# Antibody Fv substitutions against a zinc finger CHC2-type domain-containing protein

The target is a zinc finger CHC2-type domain-containing protein from Pseudomonadota.

Target sequence: MRYVSSSSGVIKPVCAFRRDRLPLPTKYYQEQGLVLKGGGEWKSAVCPFHDDSTPSLRVKTETGAFRCMVCSAHGGDVLAFHMQRYNLPFVAAARALGAWGLPK

Starting Fv, numbered sequentially along each chain: VH: QVQLVQSGAEVKKPGASVKVSCKASGYNFTNFVMHWVRQAPGQGLEWMGYINPINGYTKYNEKFKGKATMTSDTSASTAYMELSSLRSDDTAVYYCAREKPTRRYALAYWGQGTTVTVSS VL: DIVMTQSPSTLSASVGDRVTITCKASQSIYKLLAWYQQKPGKAPKLLISDANKLQSGVPSRFSGSGSGTEFTLTISSLQPDDFATYFCQQGLIWPLTFGQGTKLEIK

Predicted complex (target, then binder):
């Protein structure tokens, strides 16, 4: 747990990113309304980052990594996906995913 | 052209159930979830939830858990919503809707609506 | 749940008027806001997504603006076809929630 001191001498805990609180990728992508197709390590879905209706997005359900084979949108985890899908800054996306809080 | 065609109006008594259908055409039914939205007479719109047509996963608005049951039949390109233990305050128009491909919170395609009337 | 509050509830206007409808969110939704038009007996029609992105086929007299908690829908020169009820909707978190609606009447 990281702390900062204050002028009163009281130690105040500092919130940080909690990667262990990120939702599981399969649960996250389902809750985003993506319909994942295929049985392999990389599944396909309609890409939310460009305007077509064919399944061009590739998603790795173990890690949450994603890449669109058409518009080249990509990232390494569900946090990156959330930031890009909703155009959110890091802390806002982490809070929205329940991953911003006091360290373990 | 994306088209969502819903079943016809229903009149029911309290305690009954009703199953509304939504037949999709003009796109691959398995590529998108199907949303359901309700509108009580003279009221605004309430999101009820969605169903994933491949695996049957559902996300319900907590308000409608236990009231609504969403299912689908991929071979018929049809989504269903069943309302159980009907009460007079379940009287509403029920819509199916599909999101736009980008920014997938926005509902770009709507069925014509199914009026469910619950009266004794 | 994010509460979406529209104002006014009813708006009377004449053909040719510029009208503005306001939508407030109970917390920041960034730009994740959609606007819908609904005529009596008809399904809602999506007009705007992402606060200001006009849907294909929607007349250019419709525009949207705002971010965070306050948003506006503007019709620059009201036409007879525009008399309807308008709803805003947030897309940040489940459940998706709508404003209570603004009825735009001819007068």
């Amino acid at each position: 747990m990281r702390y900062v001191s204050s002028s009163s001498g009281v130690i105040k805990p500092v919130c940080a990113f909690r990667r262990d609180r990120l939702p599981l990728p399969t649960k996250y992508y389902q809750e985003q309304g993506l319909v994942l197709k295929g049985g392999g390590e990389w599944k396909s879905a309609v890409c939310p980052f460009h305007d077509d209706s064919t399944p061009s997005l590739r998603v790795k359900t173990e890690t949450g990594a994603f890449r669109c084979m058409v518009c080249s949108a990509h990232g390494g985890d569900v946090l990156a996906f959330h930031m890009q899908r909703y155009n959110l800054p890091f802390v806002a996306a982490a809070r929205a995913l329940g991953a911003w809080g006091l360290p373990k | 052209q994306v088209q969502l065609v819903q079943s016809g109006a229903e009149v029911k008594k309290p305690g009954a159930s009703v199953k509304v259908s939504c037949k999709a055409s003009g796109y691959n039914f398995t590529n998108f979830v199907m949303h359901w939205v309700r509108q009580a007479p003279g009221q605004g719109l309430e999101w009820m939830g969605y169903i994933n047509p491949i695996n049957g996963y559902t996300k319900y608005n907590e308000k409608f858990k236990g009231k609504a049951t969403m299912t689908s039949d991929t071979s018929a390109s049809t989504a269903y919503m069943e309302l159980s233990s009907l009460r007079s305050d379940d009287t509403a128009v029920y819509y199916c809707a599909r999101e736009k491909p980008t920014r997938r919170y926005a509902l770009a395609y709507w069925g014509q609506g199914t009026t469910v009337t619950v009266s004794s | 749940d994010i509460v979406m509050t529209q104002s006014p509830s009813t708006l009377s206007a004449s053909v040719g008027d510029r009208v503005t409808i306001t939508c407030k969110a109970s917390q920041s939704i960034y730009k994740l806001l959609a606007w819908y038009q609904q005529k009596p007996g008809k399904a809602p029609k999506l007009l705007i997504s992402d606060a200001n992105k006009l849907q294909s086929g929607v007349p250019s007299r419709f525009s949207g603006s705002g971010s965070g908690t306050e948003f506006t829908l503007t019709i620059s020169s009201l036409q007879p076809d525009d008399f309807a009820t308008y709803f805003c909707q947030q897309g940040l978190i489940w459940p998706l929630t709508f404003g209570q609606g603004t009825k735009l009447e001819i007068k």

All structures and binding outcomes described here are computational predictions rather than measurements.

## 1. VH position 52

Substituting N to R at position 52 of VH is predicted to weaken binding greatly. In the parent, this CDR-H2 asparagine rests against target V35, whereas the mutant cannot be placed reliably on the target. A long, charged side chain probably fits poorly beside that valine.

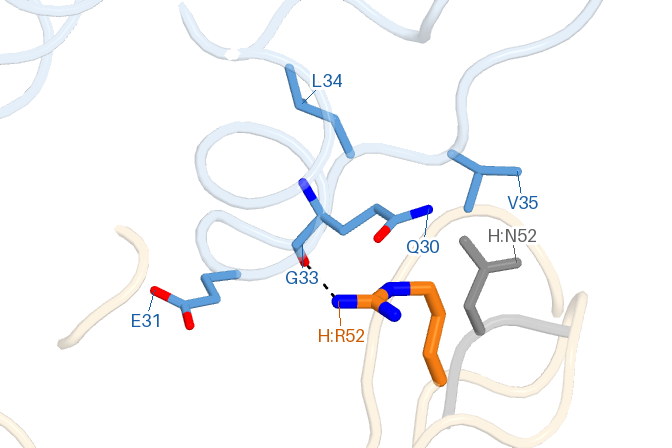
VH N to R at position 52 near target Q30, E31 and V35, with the old side chain gray, the new one orange and target residues blue. Throughout, dashed lines are the polar contacts of just the one model drawn; the text goes by what most predictions agree on, which may be fewer bonds.

## 2. VL position 94

With W to K at position 94 of VL, predicted affinity increases. The CDR-L3 tryptophan hydrogen-bonds to the backbone of target E31, while lysine only grazes that residue. A positive charge near the glutamate may help, although no salt bridge is modelled. This mutant becomes the parent.

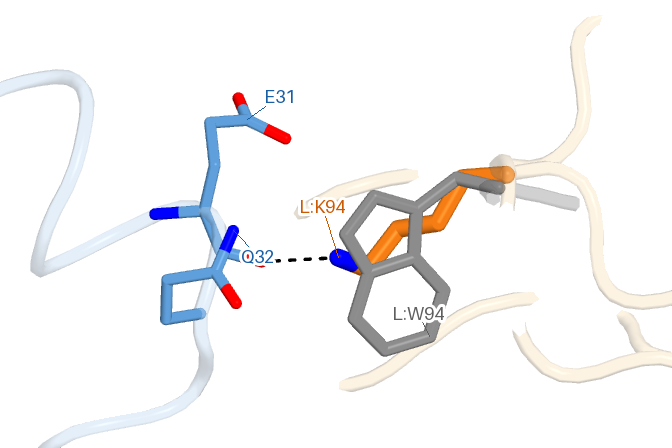
VL W to K at position 94, with target E31 and Q32.

## 3. VH positions 101, 102 and 105

A VH mutant combining P to W at position 101, T to R at position 102 and Y to R at position 105 is predicted to bind worse. In CDR-H3, W101 trades target D51 for G33, L34, V46, P48 and R85. VH R102 still meets target H50 and D51, and VH R105 gains hydrogen bonds to target Q32 and Y86. However, VH R104 now lies close to target R85, so repulsion may offset the added contacts.

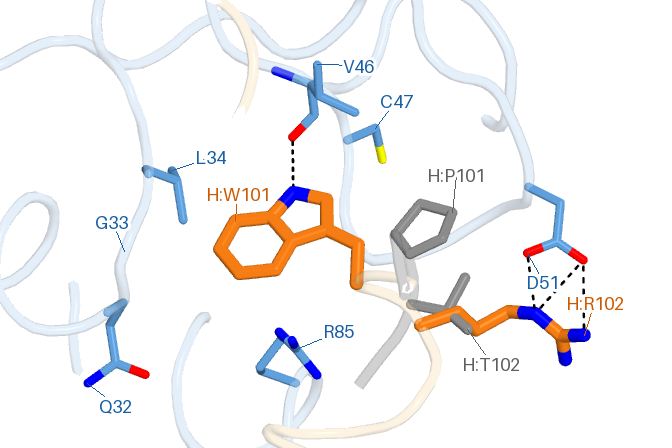
VH P to W at position 101 and T to R at position 102, with target G33, V46, D51 and R85.

## 4. VH positions 31 and 104, VL position 94

The modelled interaction gets much weaker when N to S at position 31 and R to N at position 104 of VH accompany K to E at position 94 of VL. In the parent, VH N31 engages target K37, V46 and S53, while VH R104 and VL K94 brush target R85 and E31, respectively. No dependable complex emerges for the mutant. Glutamate could repel target E31, but its effect is not isolated.

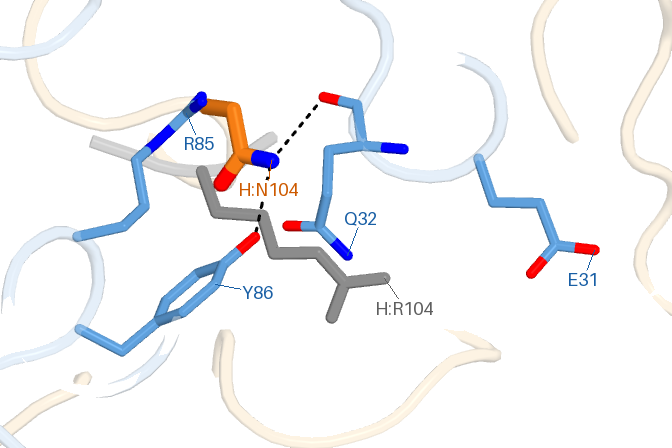
VH R to N at position 104, with target R85 and Y86.

## 5. VH positions 31, 54 and 57

Predicted affinity decreases sharply with N to Q at position 31, I to D at position 54 and Y to R at position 57, all in VH. The parent's VH I54 lies against target V35 and K37, and VH Y57 meets target Q30 and E31. The mutant's placement is uncertain, and putting a charge against valine is only one possible cause.

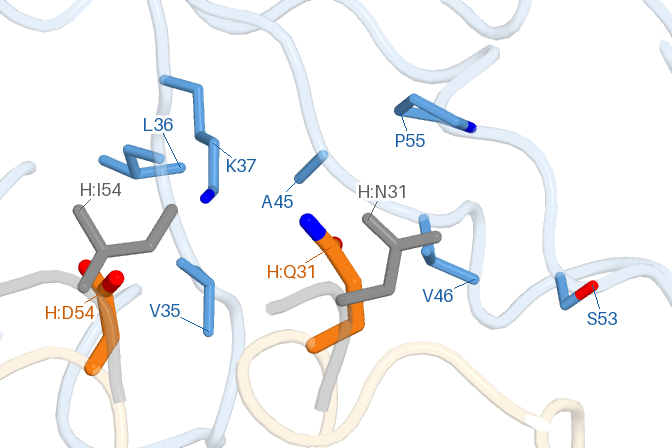
VH N to Q at position 31 and I to D at position 54, with target V35, K37, V46 and S53.

## 6. VH position 57

For Y to M at position 57 of VH, the predicted effect is strongly negative. Methionine preserves the CDR-H2 contact with target Q30 but loses the hydrogen bond to target E31. This suggests that nonpolar bulk cannot replace the tyrosine's ring and hydroxyl.

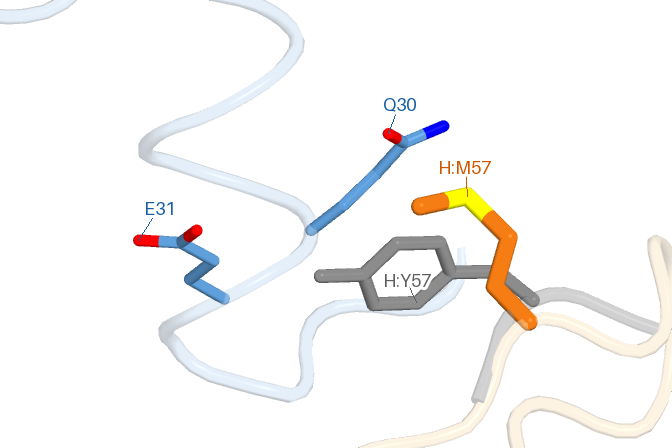
VH Y to M at position 57, with target Q30 and E31.

## 7. VH position 50

Changing Y to D at position 50 of VH is predicted to weaken binding. Tyrosine hydrogen-bonds to the backbone of target Q30 and E31 and covers G33, whereas aspartate, probably too short, makes no lasting contact. The salt bridge between VH E99 and target R85 also disappears, and VH R104 approaches that like-charged arginine.

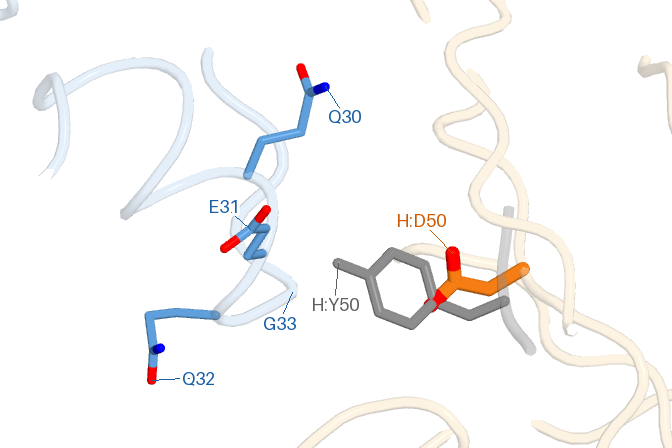
VH Y to D at position 50, with target Q30, E31 and G33.

## 8. VH position 32

The mutant with F to Y at position 32 of VH is predicted to bind better. Either ring in CDR-H1 sits against target V46, so local contacts do not explain the gain. Elsewhere, VH P101 gains contact with target P48 and a backbone hydrogen bond to target R85, while VH N31 releases target S53 and VH I54 releases target K37. The substitution is carried forward.

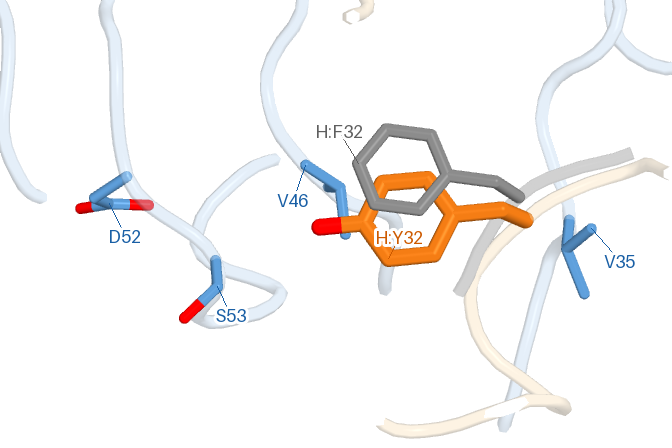
VH F to Y at position 32, with target V35, V46 and S53.

## 9. VH position 99

With E to Y at position 99 of VH, the modelled interaction gets far weaker. This CDR-H3 glutamate forms a salt bridge with target R85, whereas tyrosine leans on target G33 and bonds to its backbone. VH P101 also loses its new contacts, and VH Y50 leaves target G33. The charge pair may help organize the surrounding interface.

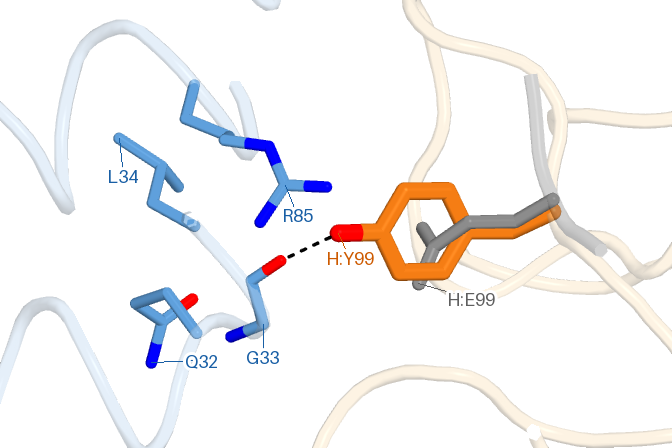
VH E to Y at position 99, with target G33 and R85.

## 10. VH positions 31, 57 and 102

Together in VH, N to I at position 31, Y to D at position 57 and T to L at position 102 have a strongly negative predicted effect. No reliable binding arrangement is found. Isoleucine cannot reproduce the hydrogen bond from VH N31 to target K37, and aspartate might repel target E31, but individual contributions are unresolved.

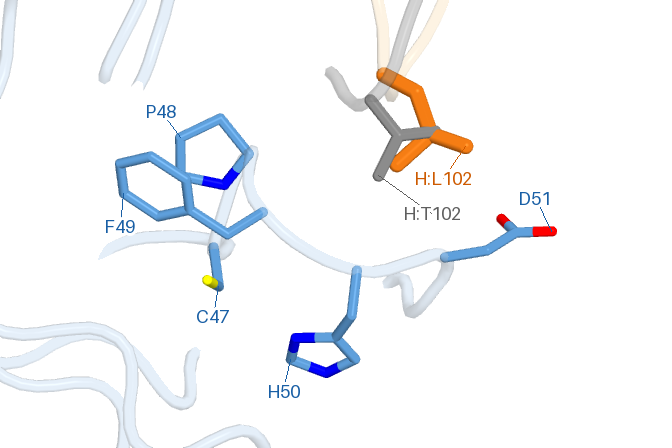
VH T to L at position 102, with target P48, H50 and D51.

## 11. VH positions 52, 56 and 105

Combining N to S at position 52, G to S at position 56 and Y to F at position 105 in VH is predicted to strengthen binding. VH S52 only skims target V35, perhaps making room for VH P53, which now rests there. VH S56 makes no steady contact, and VH N55 loses its hydrogen bond to target Q30.

The parent's VH Y105 bonds to the backbone of target E31 and Q32; phenylalanine gives up those bonds and lies against target Q32 and G33. No substitution can be credited alone, and all three enter the parent.

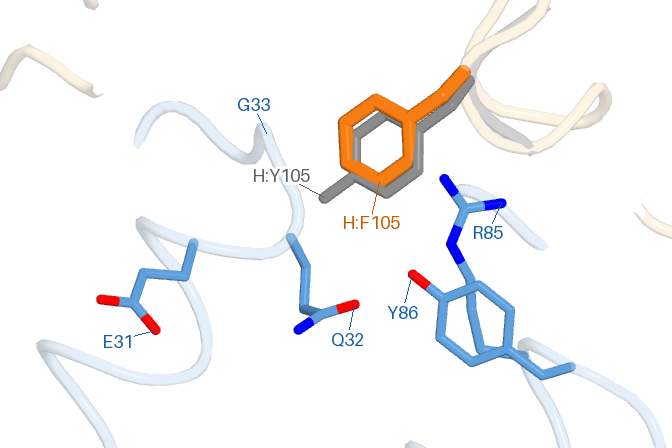
VH Y to F at position 105, with target E31, Q32 and G33.

## 12. VH position 105

Predicted affinity decreases with F to L at position 105 of VH. Leucine leaves target Q32 and G33 for glancing contacts with R85 and Y86, and VH T102 loses target P48. A flat aromatic ring seems to suit this surface better than a branched chain.

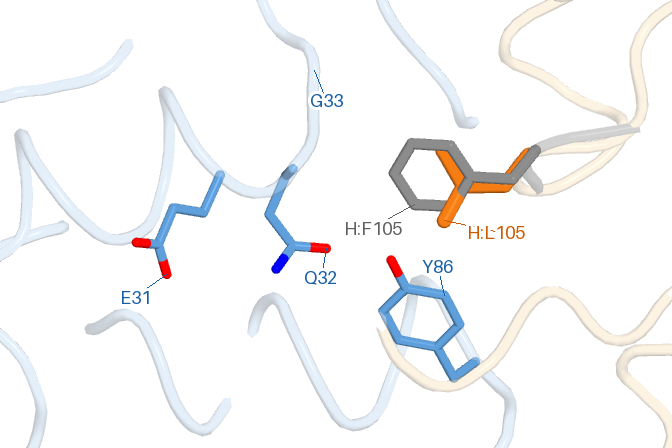
VH F to L at position 105, with target Q32, G33 and Y86.

## 13. VH position 102

Substituting T to W at position 102 of VH leaves predicted binding about the same. Tryptophan retains target H50 and D51 but loses the contact with P48 and the hydrogen bond to D51. Its larger surface may compensate. The parent keeps threonine.

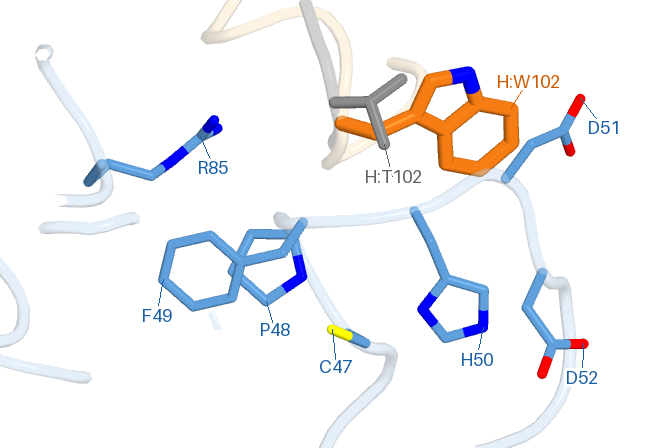
VH T to W at position 102, with target P48, H50 and D51.

## 14. VL position 94

The mutant with K to P at position 94 of VL is predicted to bind far worse. In this parent, lysine hydrogen-bonds to the backbone of target E31; with proline, the complex is poorly defined. Proline cannot donate that bond and may also distort CDR-L3.

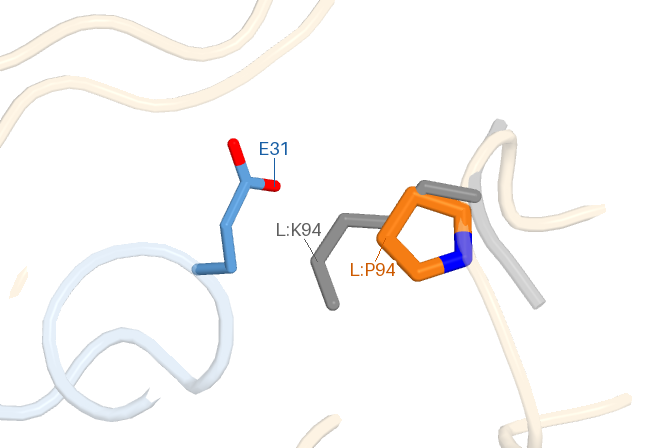
VL K to P at position 94, with target E31.

## 15. VH position 31

With N to D at position 31 of VH, predicted affinity is essentially unchanged. Aspartate stays against target V46 and turns the hydrogen bond with K37 into a salt bridge, but loses the bond to the target's S53 backbone. These changes plausibly cancel, and the parent is retained.

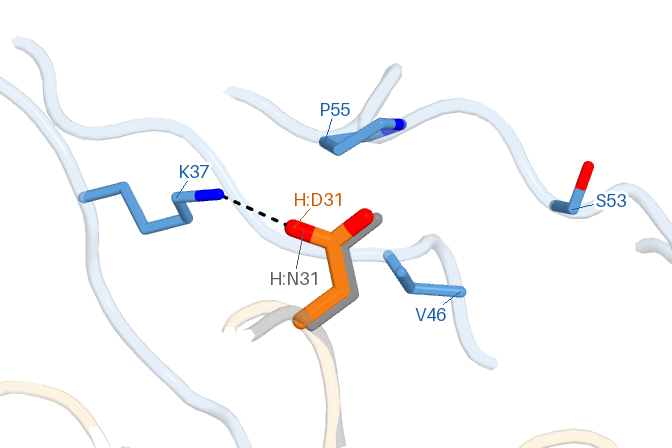
VH N to D at position 31, with target K37, V46 and S53.

## The resulting design and its interface

The best design is mutant 11, which carries VH Y32, S52, S56 and F105 together with VL K94. It is predicted to bind far better than the starting Fv, through a confidently modelled interface.

Final sequence: VH: QVQLVQSGAEVKKPGASVKVSCKASGYNFTNYVMHWVRQAPGQGLEWMGYISPINSYTKYNEKFKGKATMTSDTSASTAYMELSSLRSDDTAVYYCAREKPTRRFALAYWGQGTTVTVSS VL: DIVMTQSPSTLSASVGDRVTITCKASQSIYKLLAWYQQKPGKAPKLLISDANKLQSGVPSRFSGSGSGTEFTLTISSLQPDDFATYFCQQGLIKPLTFGQGTKLEIK

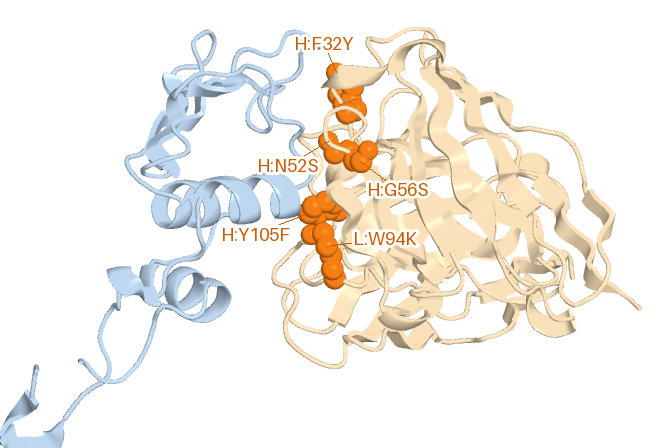
The final complex, with the target pale blue, the binder pale orange and side chains that differ from the start as orange spheres.

The predictions favor aromatic residues along target Q30 to G33: hydrogen-bonding tyrosines at VH positions 50 and 57, and phenylalanine over leucine at VH position 105. Near target E31, they prefer lysine at VL position 94. Around target V35, K37 and V46, they favor tyrosine at VH position 32, accept asparagine or aspartate at VH position 31, and are consistent with a small residue at VH position 52 and a hydrophobic one at 54. VH position 102 tolerates threonine or tryptophan against target H50 and D51. Glutamate is much preferred to tyrosine at VH position 99, although its salt bridge with target R85 is not among the final contacts.

The predictions argue against arginine at VH position 52, proline at VL position 94 and nonaromatic replacements at VH positions 50, 57 and 105. More tentatively, they disfavor acidic side chains near target E31 and extra positive charge near target R85.